# Mutating an antibody Fv against a DUF1805 domain-containing protein

Target, a DUF1805 domain-containing protein from an Omnitrophica bacterium: MLAVTKKIKTGSQTIEALLFPLQGKNLIVLRGSRGYVMCGYLNTSVARKCNDAAVKITGVATIADALRARVHSLTPAARRLGIKKGDIIKDILALIA

Starting antibody Fv: VH: EVQLQESGPSLVKPSQTLSLTCSVTGDSITRNIWNWIRKFPGNKLEYMGYISSRGTTLYNPSLKSRISITRDTSKNQYYLQLNSVTTEDTATYYCAREGGLLGMDYWGQGTTLTVSS VL: DVLMTQTPLSLPVSLGDQASISCRSSQSDPESRDLSYVEWYLQKPGQSPKLLIYKNSKRASGVPDRFSGSGSGTDFTLKISRVEAEDLGVYYCFQDYIFQYTFGAGTKLELK

The site spans two helical stretches of the target, Ile63–Arg68 and Lys90–Leu95, the Lys6–Thr10 strand, and loop residues including Arg70, Asp87 and Ile88. All structures and binding effects come from computer models, not measurements.

Binder residues are marked HC (heavy chain) or LC (light chain), and unmarked residues belong to the target. Numbering is sequential along each chain and follows no antibody scheme.

## The LC loops and CDR-H3

Trial 1 applies HC Glu98Arg/LC Tyr37Val to the starting design. The glutamate forms salt bridges with Arg68 and Lys90, and the tyrosine packs against Ala64 and Arg68. The variant is predicted to bind less avidly than the running best. The arginine finds no steady partner, and the valine reaches only Arg68. Reversing a charge beside two basic residues is a plausible cause, though the smaller LC side chain may contribute.

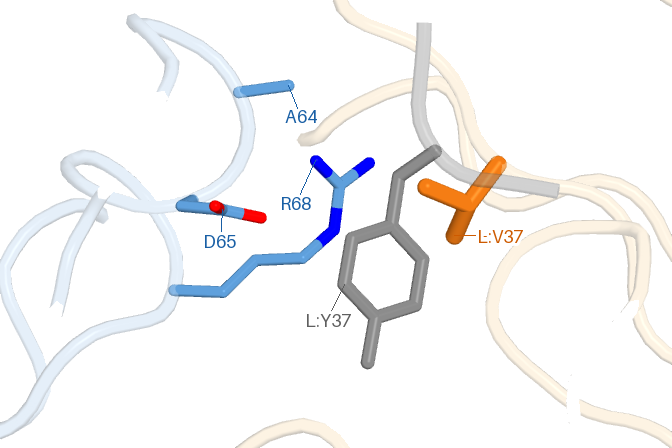
LC Tyr37Val beside Ala64, Asp65 and Arg68, with the old side chain gray, the new one orange and target residues blue. The close-ups each come from a single predicted structure, whose polar contacts are dashed; a bond that most other predictions lack is treated as absent in the text.

Trial 2 makes LC Glu31Gln/LC Ile98Val, at residues that rest against Val4 and Ile8, respectively. With this pair, the binder is expected to bind less tightly. Both replacements keep those partners, so the contacts do not explain the decline.

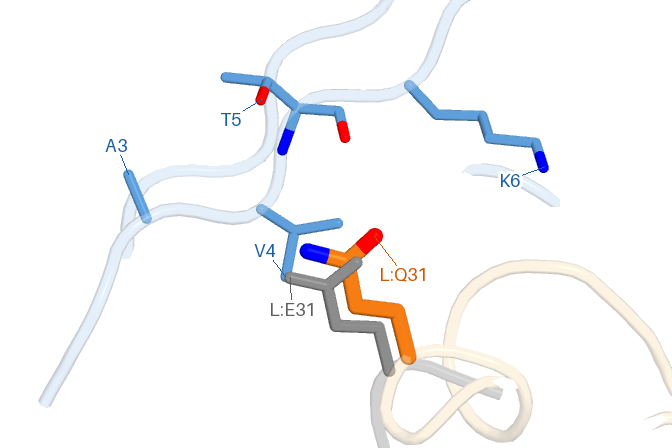
LC Glu31Gln with Ala3, Val4, Thr5 and Lys6.

Trial 3 combines HC Ile33Trp/HC Gly99Trp/LC Leu35Ile. The isoleucine lies against Ile88 and Lys90, the glycine grazes Arg70, and the leucine contacts Lys6 and Ile63. The predicted consequence is greatly weakened binding. The complex cannot be modelled reliably. Two added indole rings may crowd the interface, but no single mutation can be blamed.

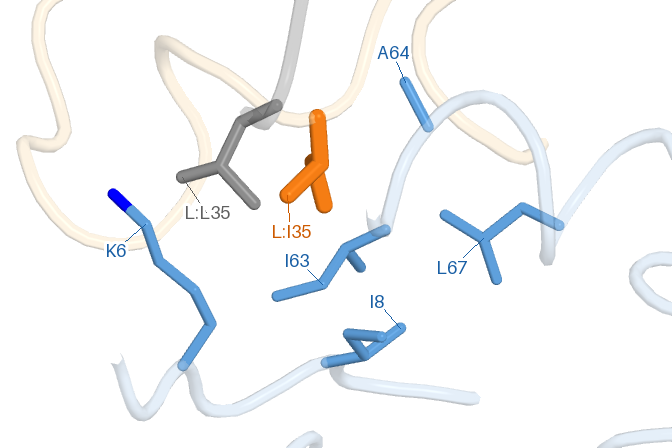
LC Leu35Ile with Lys6, Ile8, Ile63, Ala64 and Leu67.

Trial 4 makes HC Leu101Met/LC Phe99Trp. The leucine packs against Asp65 and Arg68, and the phenylalanine against Ile8, Lys90 and Leu93. The variant is expected to bind more tightly than the running best, and replaces it. The methionine keeps both partners, while the tryptophan retains Ile8 and Leu93. A broader ring may cover this hydrophobic patch better, and a flexible methionine may fit more easily along Arg68, although their effects are not separated.

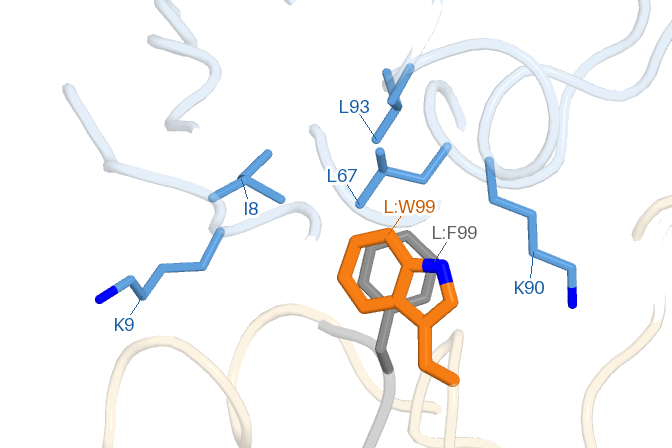
LC Phe99Trp with Ile8, Lys9, Leu67, Lys90 and Leu93.

Trial 5 introduces HC Ser52Glu/LC Leu35Ile/LC Tyr37His. The serine hydrogen-bonds to Asp91. The leucine now contacts Ile8, Ile63 and Leu67, with a backbone hydrogen bond to Arg68, while the tyrosine bonds to Thr62 and Asp65 and packs against Ala64 and Arg68. The variant is predicted to bind far less avidly than the running best. No dependable binding geometry emerges. Glutamate may repel Asp91, and LC Leu35Ile, shared with trial 3, is also suspect because it moves the side-chain branch next to the backbone.

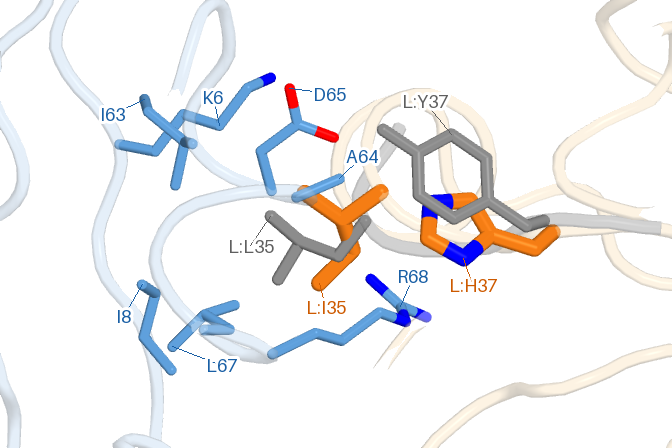
LC Leu35Ile/LC Tyr37His laid onto the earlier design's pose, with Lys6, Ile8, Ile63, Ala64, Asp65, Leu67 and Arg68.

## The HC loops facing Arg70 and Asp91

Trial 6 pairs HC Ile33Tyr/LC Glu31Asp. The isoleucine contacts Ile88, and the glutamate only brushes Lys7. With these mutations, the modelled binder appears to bind about as tightly, and the running best stays. The tyrosine extends across Ile88, Lys90 and Asp91, bonding to the Asp91 backbone, and the aspartate forms a salt bridge with Lys6. Losses elsewhere, including the LC Tyr37 bond to Thr62, may offset these gains.

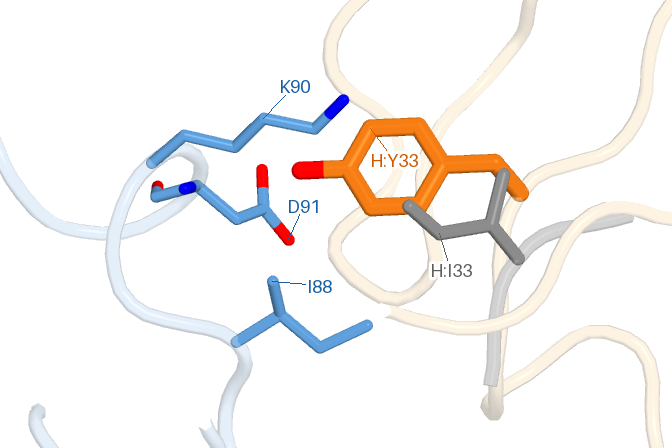
HC Ile33Tyr with Ile88, Lys90 and Asp91.

Trial 7 makes HC Arg31Thr/HC Gly100Trp. Both original residues lie at the edge of contact with Arg70, and the glycine also skirts Arg68. The predicted consequence is preserved binding, so neither mutation is adopted. The threonine has no stable contact, while the tryptophan settles against Ala69 and Arg70. This edge seems to have room for a large ring without clearly rewarding it.

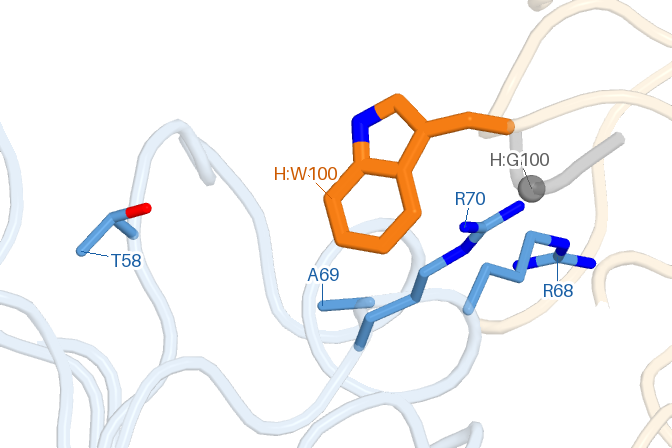
HC Gly100Trp with Thr58, Arg68, Ala69 and Arg70.

Trial 8 combines HC Arg54Phe/HC Gly100Ser/LC Asp96Glu. The arginine forms a salt bridge with Asp87, bonds to the Gly82 backbone and packs against Asp91 and Ile92, though it sits near the positive Lys84. The glycine lies just off Arg68 and Arg70, and the aspartate holds Arg68 through a salt bridge and a backbone hydrogen bond. The variant is expected to bind far less tightly than the running best. Its placement on the target is uncertain. Phenylalanine cannot supply the arginine's polar bonds, and the longer glutamate may be poorly placed for Arg68.

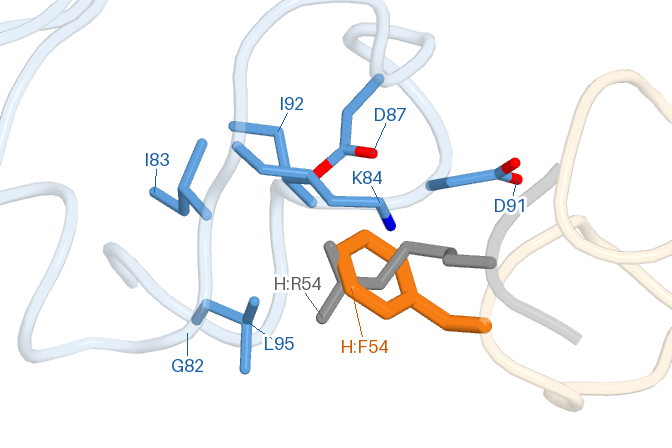
HC Arg54Phe with Gly82, Ile83, Lys84, Asp87, Asp91, Ile92 and Leu95.

Trial 9 makes HC Asn32Arg/LC Tyr37Asn. The asparagine hydrogen-bonds to Arg70, and the tyrosine spans Thr62, Ala64, Asp65 and Arg68. The variant is computed to bind much less avidly than the running best. The new arginine puts a positive charge beside Arg70, and the new asparagine hardly reaches Arg68. Repulsion and lost aromatic packing probably both contribute.

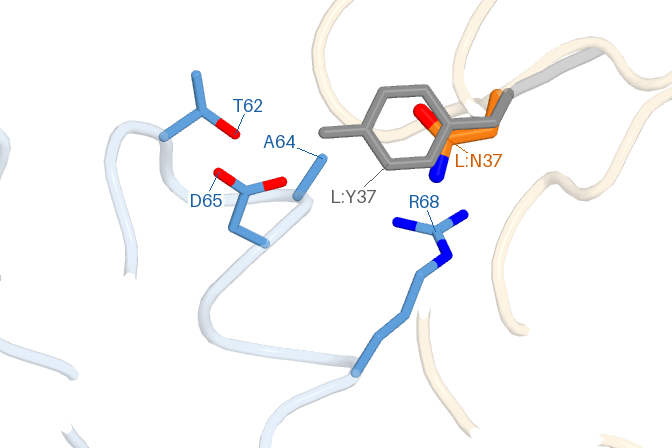
LC Tyr37Asn with Thr62, Ala64, Asp65 and Arg68.

Trial 10 changes three CDR-H1 neighbors, HC Asn32Glu/HC Ile33Tyr/HC Trp34Tyr. The asparagine bonds to Arg70, the isoleucine contacts Ile88, and the tryptophan has no lasting target contact. With these mutations, the binder is predicted to bind more tightly and becomes the running best. HC Glu32 forms a salt bridge with Arg70, HC Tyr33 covers Ile88, Lys90 and Asp91, and HC Tyr34 stays out of contact. Because HC Ile33Tyr brings no net gain in trial 6, the new charge pair is an attractive explanation, but it is not isolated.

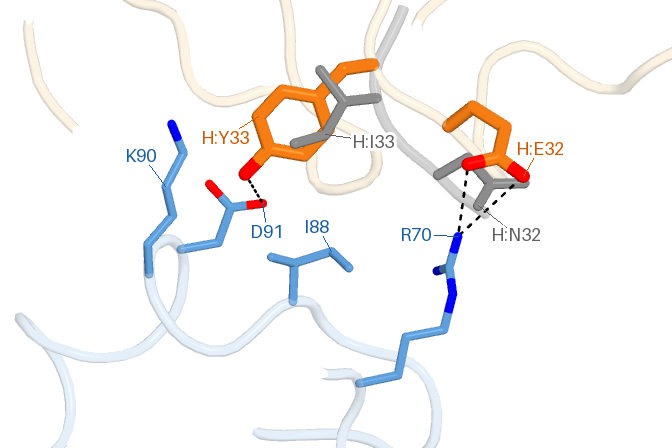
HC Ile33Tyr/HC Asn32Glu with Arg70, Ile88, Lys90 and Asp91.

Trial 11 makes HC Ser53Ala/HC Thr56Leu in CDR-H2. The serine lightly touches Ile88 and Asp91, and the threonine hydrogen-bonds to Asp91. The predicted consequence is strengthened binding, and both mutations are carried forward. The leucine only grazes Asp91, but the backbones of HC Ala53 and HC Arg54 now bond to it. The loop may sit better when it grips this aspartate through its main chain.

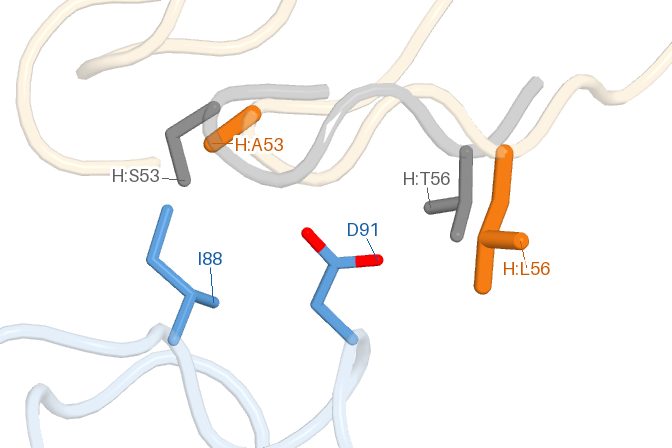
HC Ser53Ala/HC Thr56Leu with Ile88 and Asp91.

## The loops around Lys90 and Lys6

Trial 12 makes LC Asp34Ala/LC Ile98Leu. The aspartate forms a salt bridge with Lys6, while the isoleucine packs against Leu67 and Lys90 and bonds to Lys90 through its backbone. The variant is expected to bind less tightly than the running best. The alanine makes backbone bonds with Ile63 and Ala64 but cannot pair with the Lys6 charge. The leucine shifts to Ile8, and HC Tyr50 loses its hydrogen bond and packing with Lys90. Either disruption could account for the decline.

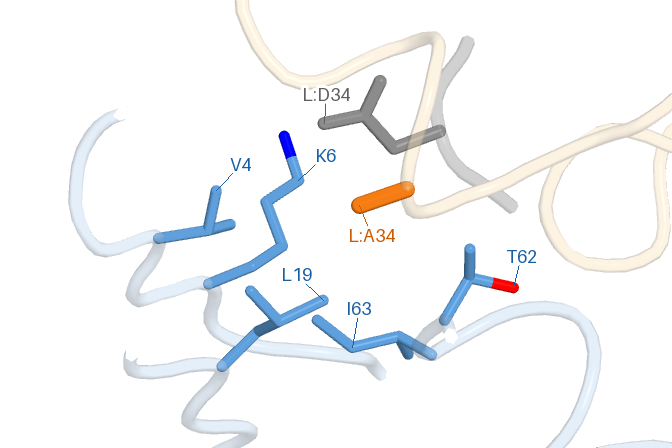
LC Asp34Ala with Val4, Lys6, Leu19, Thr62 and Ile63.

Trial 13 pairs HC Gly100Ser/LC Ile98Leu, changing the glycine near Arg68 and Arg70 and the isoleucine against Leu67 and Lys90. The variant is predicted to bind less avidly than the running best. The serine makes no steady contact, the leucine again moves to Ile8, and HC Tyr50 again lets go of Lys90. The repetition points toward the leucine.

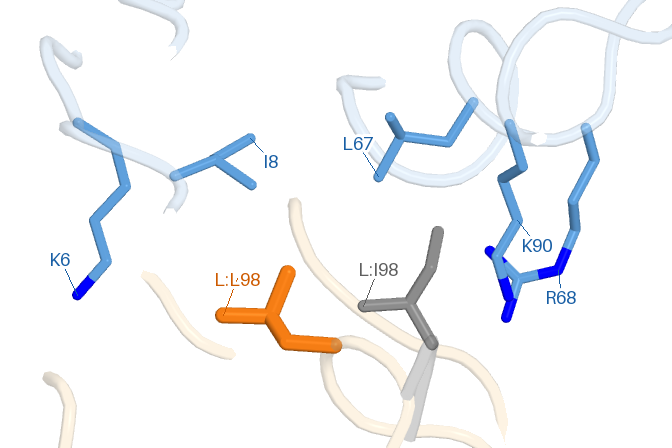
LC Ile98Leu with Lys6, Ile8, Leu67, Arg68 and Lys90.

Trial 14 makes HC Leu102Ile/LC Ile98Leu. The HC leucine has no regular target partner, whereas the LC isoleucine engages Leu67 and Lys90. With this pair, the binder is computed to bind less tightly. HC Ile102 remains out of contact. LC Leu98 stays against Lys90 but lacks the backbone bond and the Leu67 contact, and HC Tyr50 disengages. Isoleucine's shape may help arrange both chains around Lys90.

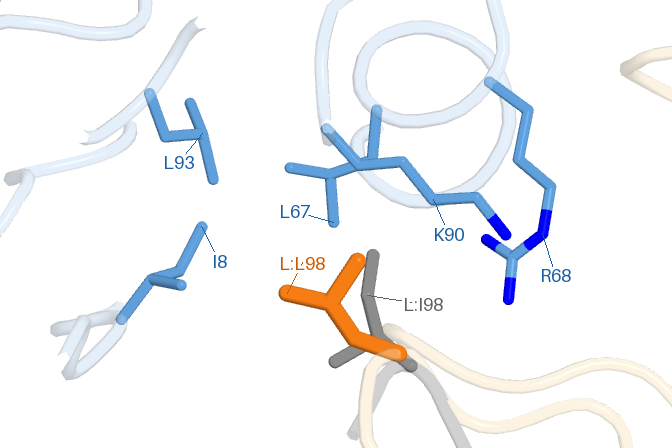
LC Ile98Leu with Ile8, Leu67, Arg68, Lys90 and Leu93.

Trial 15 makes HC Tyr33Glu/LC Trp99Tyr. The tyrosine covers Ile88, Lys90 and Asp91, while the tryptophan packs against Lys90 and Leu93 and bonds to the Lys9 backbone. The predicted consequence is weakened binding. The glutamate gains a salt bridge with Lys90 but lies close to the negative Asp91. The new tyrosine packs against Lys90 and bonds to its backbone, leaving Lys9 and Leu93. One added charge pair apparently cannot offset the repulsion and reduced packing.

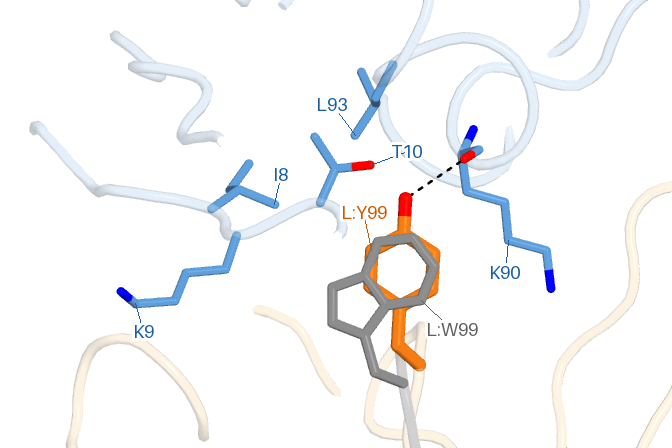
LC Trp99Tyr with Ile8, Lys9, Thr10, Lys90 and Leu93.

Trial 16 combines HC Gly100Ser/LC Ser36Gly/LC Ile98Leu. The glycine and serine are both marginal neighbors of Arg68, and the isoleucine contacts Leu67 and Lys90. The variant is expected to bind less tightly than the running best. The first two positions remain peripheral, while the leucine turns to Ile8 and HC Tyr50 loses Lys90. Although never tested alone, LC Ile98Leu is the common factor in this recurring pattern.

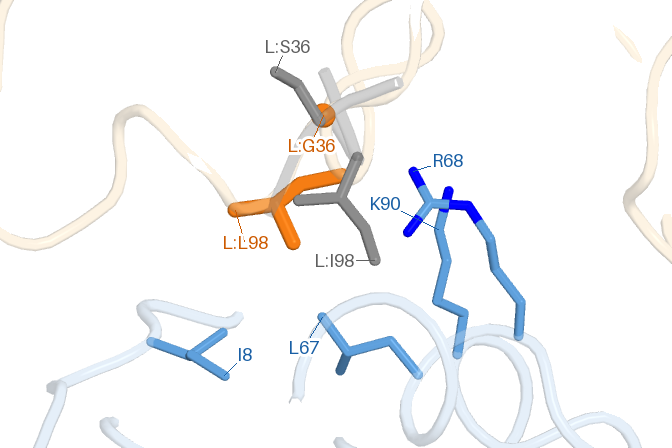
LC Ile98Leu/LC Ser36Gly with Ile8, Leu67, Arg68 and Lys90.

Trial 17 makes HC Tyr33Lys/HC Tyr50Gln/LC Glu31Gln. Both tyrosines pack against Lys90, with HC Tyr50 also hydrogen-bonding to it, and the glutamate skims Lys6 and Lys7. The variant is predicted to bind far less avidly than the running best. The lysine brings a like charge near Lys90, HC Gln50 scarcely reaches it, and the CDR-H2 backbone bonds to Asp91 disappear. LC Gln31 gains contacts with Lys6 and Lys7, but these probably cannot make up for the two lost rings.

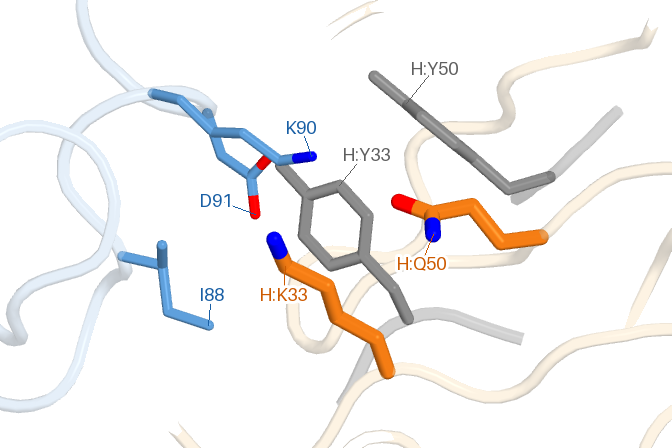
HC Tyr33Lys/HC Tyr50Gln with Ile88, Lys90 and Asp91.

## The resulting interface

The best design overall comes from trial 11 and carries HC Asn32Glu/HC Ile33Tyr/HC Trp34Tyr/HC Ser53Ala/HC Thr56Leu/HC Leu101Met/LC Phe99Trp. It is predicted to bind far more tightly than the starting Fv, and its interface is modelled with confidence.

Final sequence: VH: EVQLQESGPSLVKPSQTLSLTCSVTGDSITREYYNWIRKFPGNKLEYMGYISARGLTLYNPSLKSRISITRDTSKNQYYLQLNSVTTEDTATYYCAREGGMLGMDYWGQGTTLTVSS VL: DVLMTQTPLSLPVSLGDQASISCRSSQSDPESRDLSYVEWYLQKPGQSPKLLIYKNSKRASGVPDRFSGSGSGTDFTLKISRVEAEDLGVYYCFQDYIWQYTFGAGTKLELK

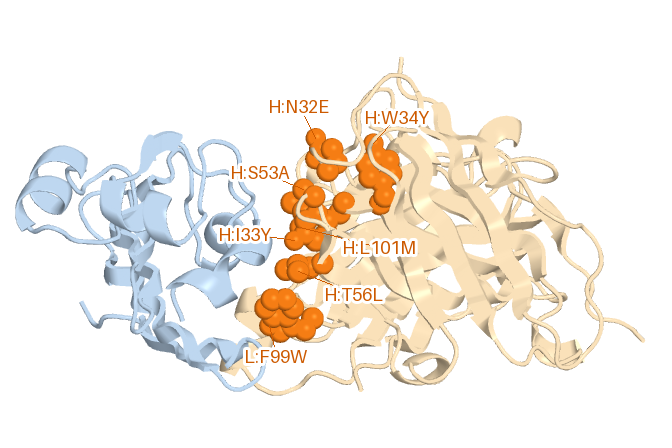
The whole final complex, with the target pale blue, the binder pale orange and side chains that differ from the start as orange spheres.

## What this target wants from a binder

Because every trial changes several residues, preferences at single positions are inferences. The predictions favor acidic partners for the target's basic residues: HC Glu32 for Arg70, LC Asp96 for Arg68 and LC Asp34 for Lys6, with HC Glu98 also kept acidic. Basic HC Arg54 and LC Lys55 in turn match Asp87 and Asp65.

Around Lys90, the models favor aromatic and aliphatic packing with hydrogen bonds, supplied by HC Tyr33, HC Tyr50, LC Ile98, LC Trp99 and LC Tyr101. Asp91 is best met by HC Ser52 and the backbone of HC Ala53 and HC Arg54. Along the Ile63–Arg68 helix, the preferred side chains are LC Leu35, the large ring of LC Tyr37 and the flexible HC Met101.

The predictions disfavor positive charge near Arg68, Arg70 or Lys90, negative charge beside Asp91, and smaller replacements for the interface aromatics. Even conservative swaps such as LC Leu35Ile and LC Ile98Leu are best avoided, since shape appears to matter at these positions as well as hydrophobicity.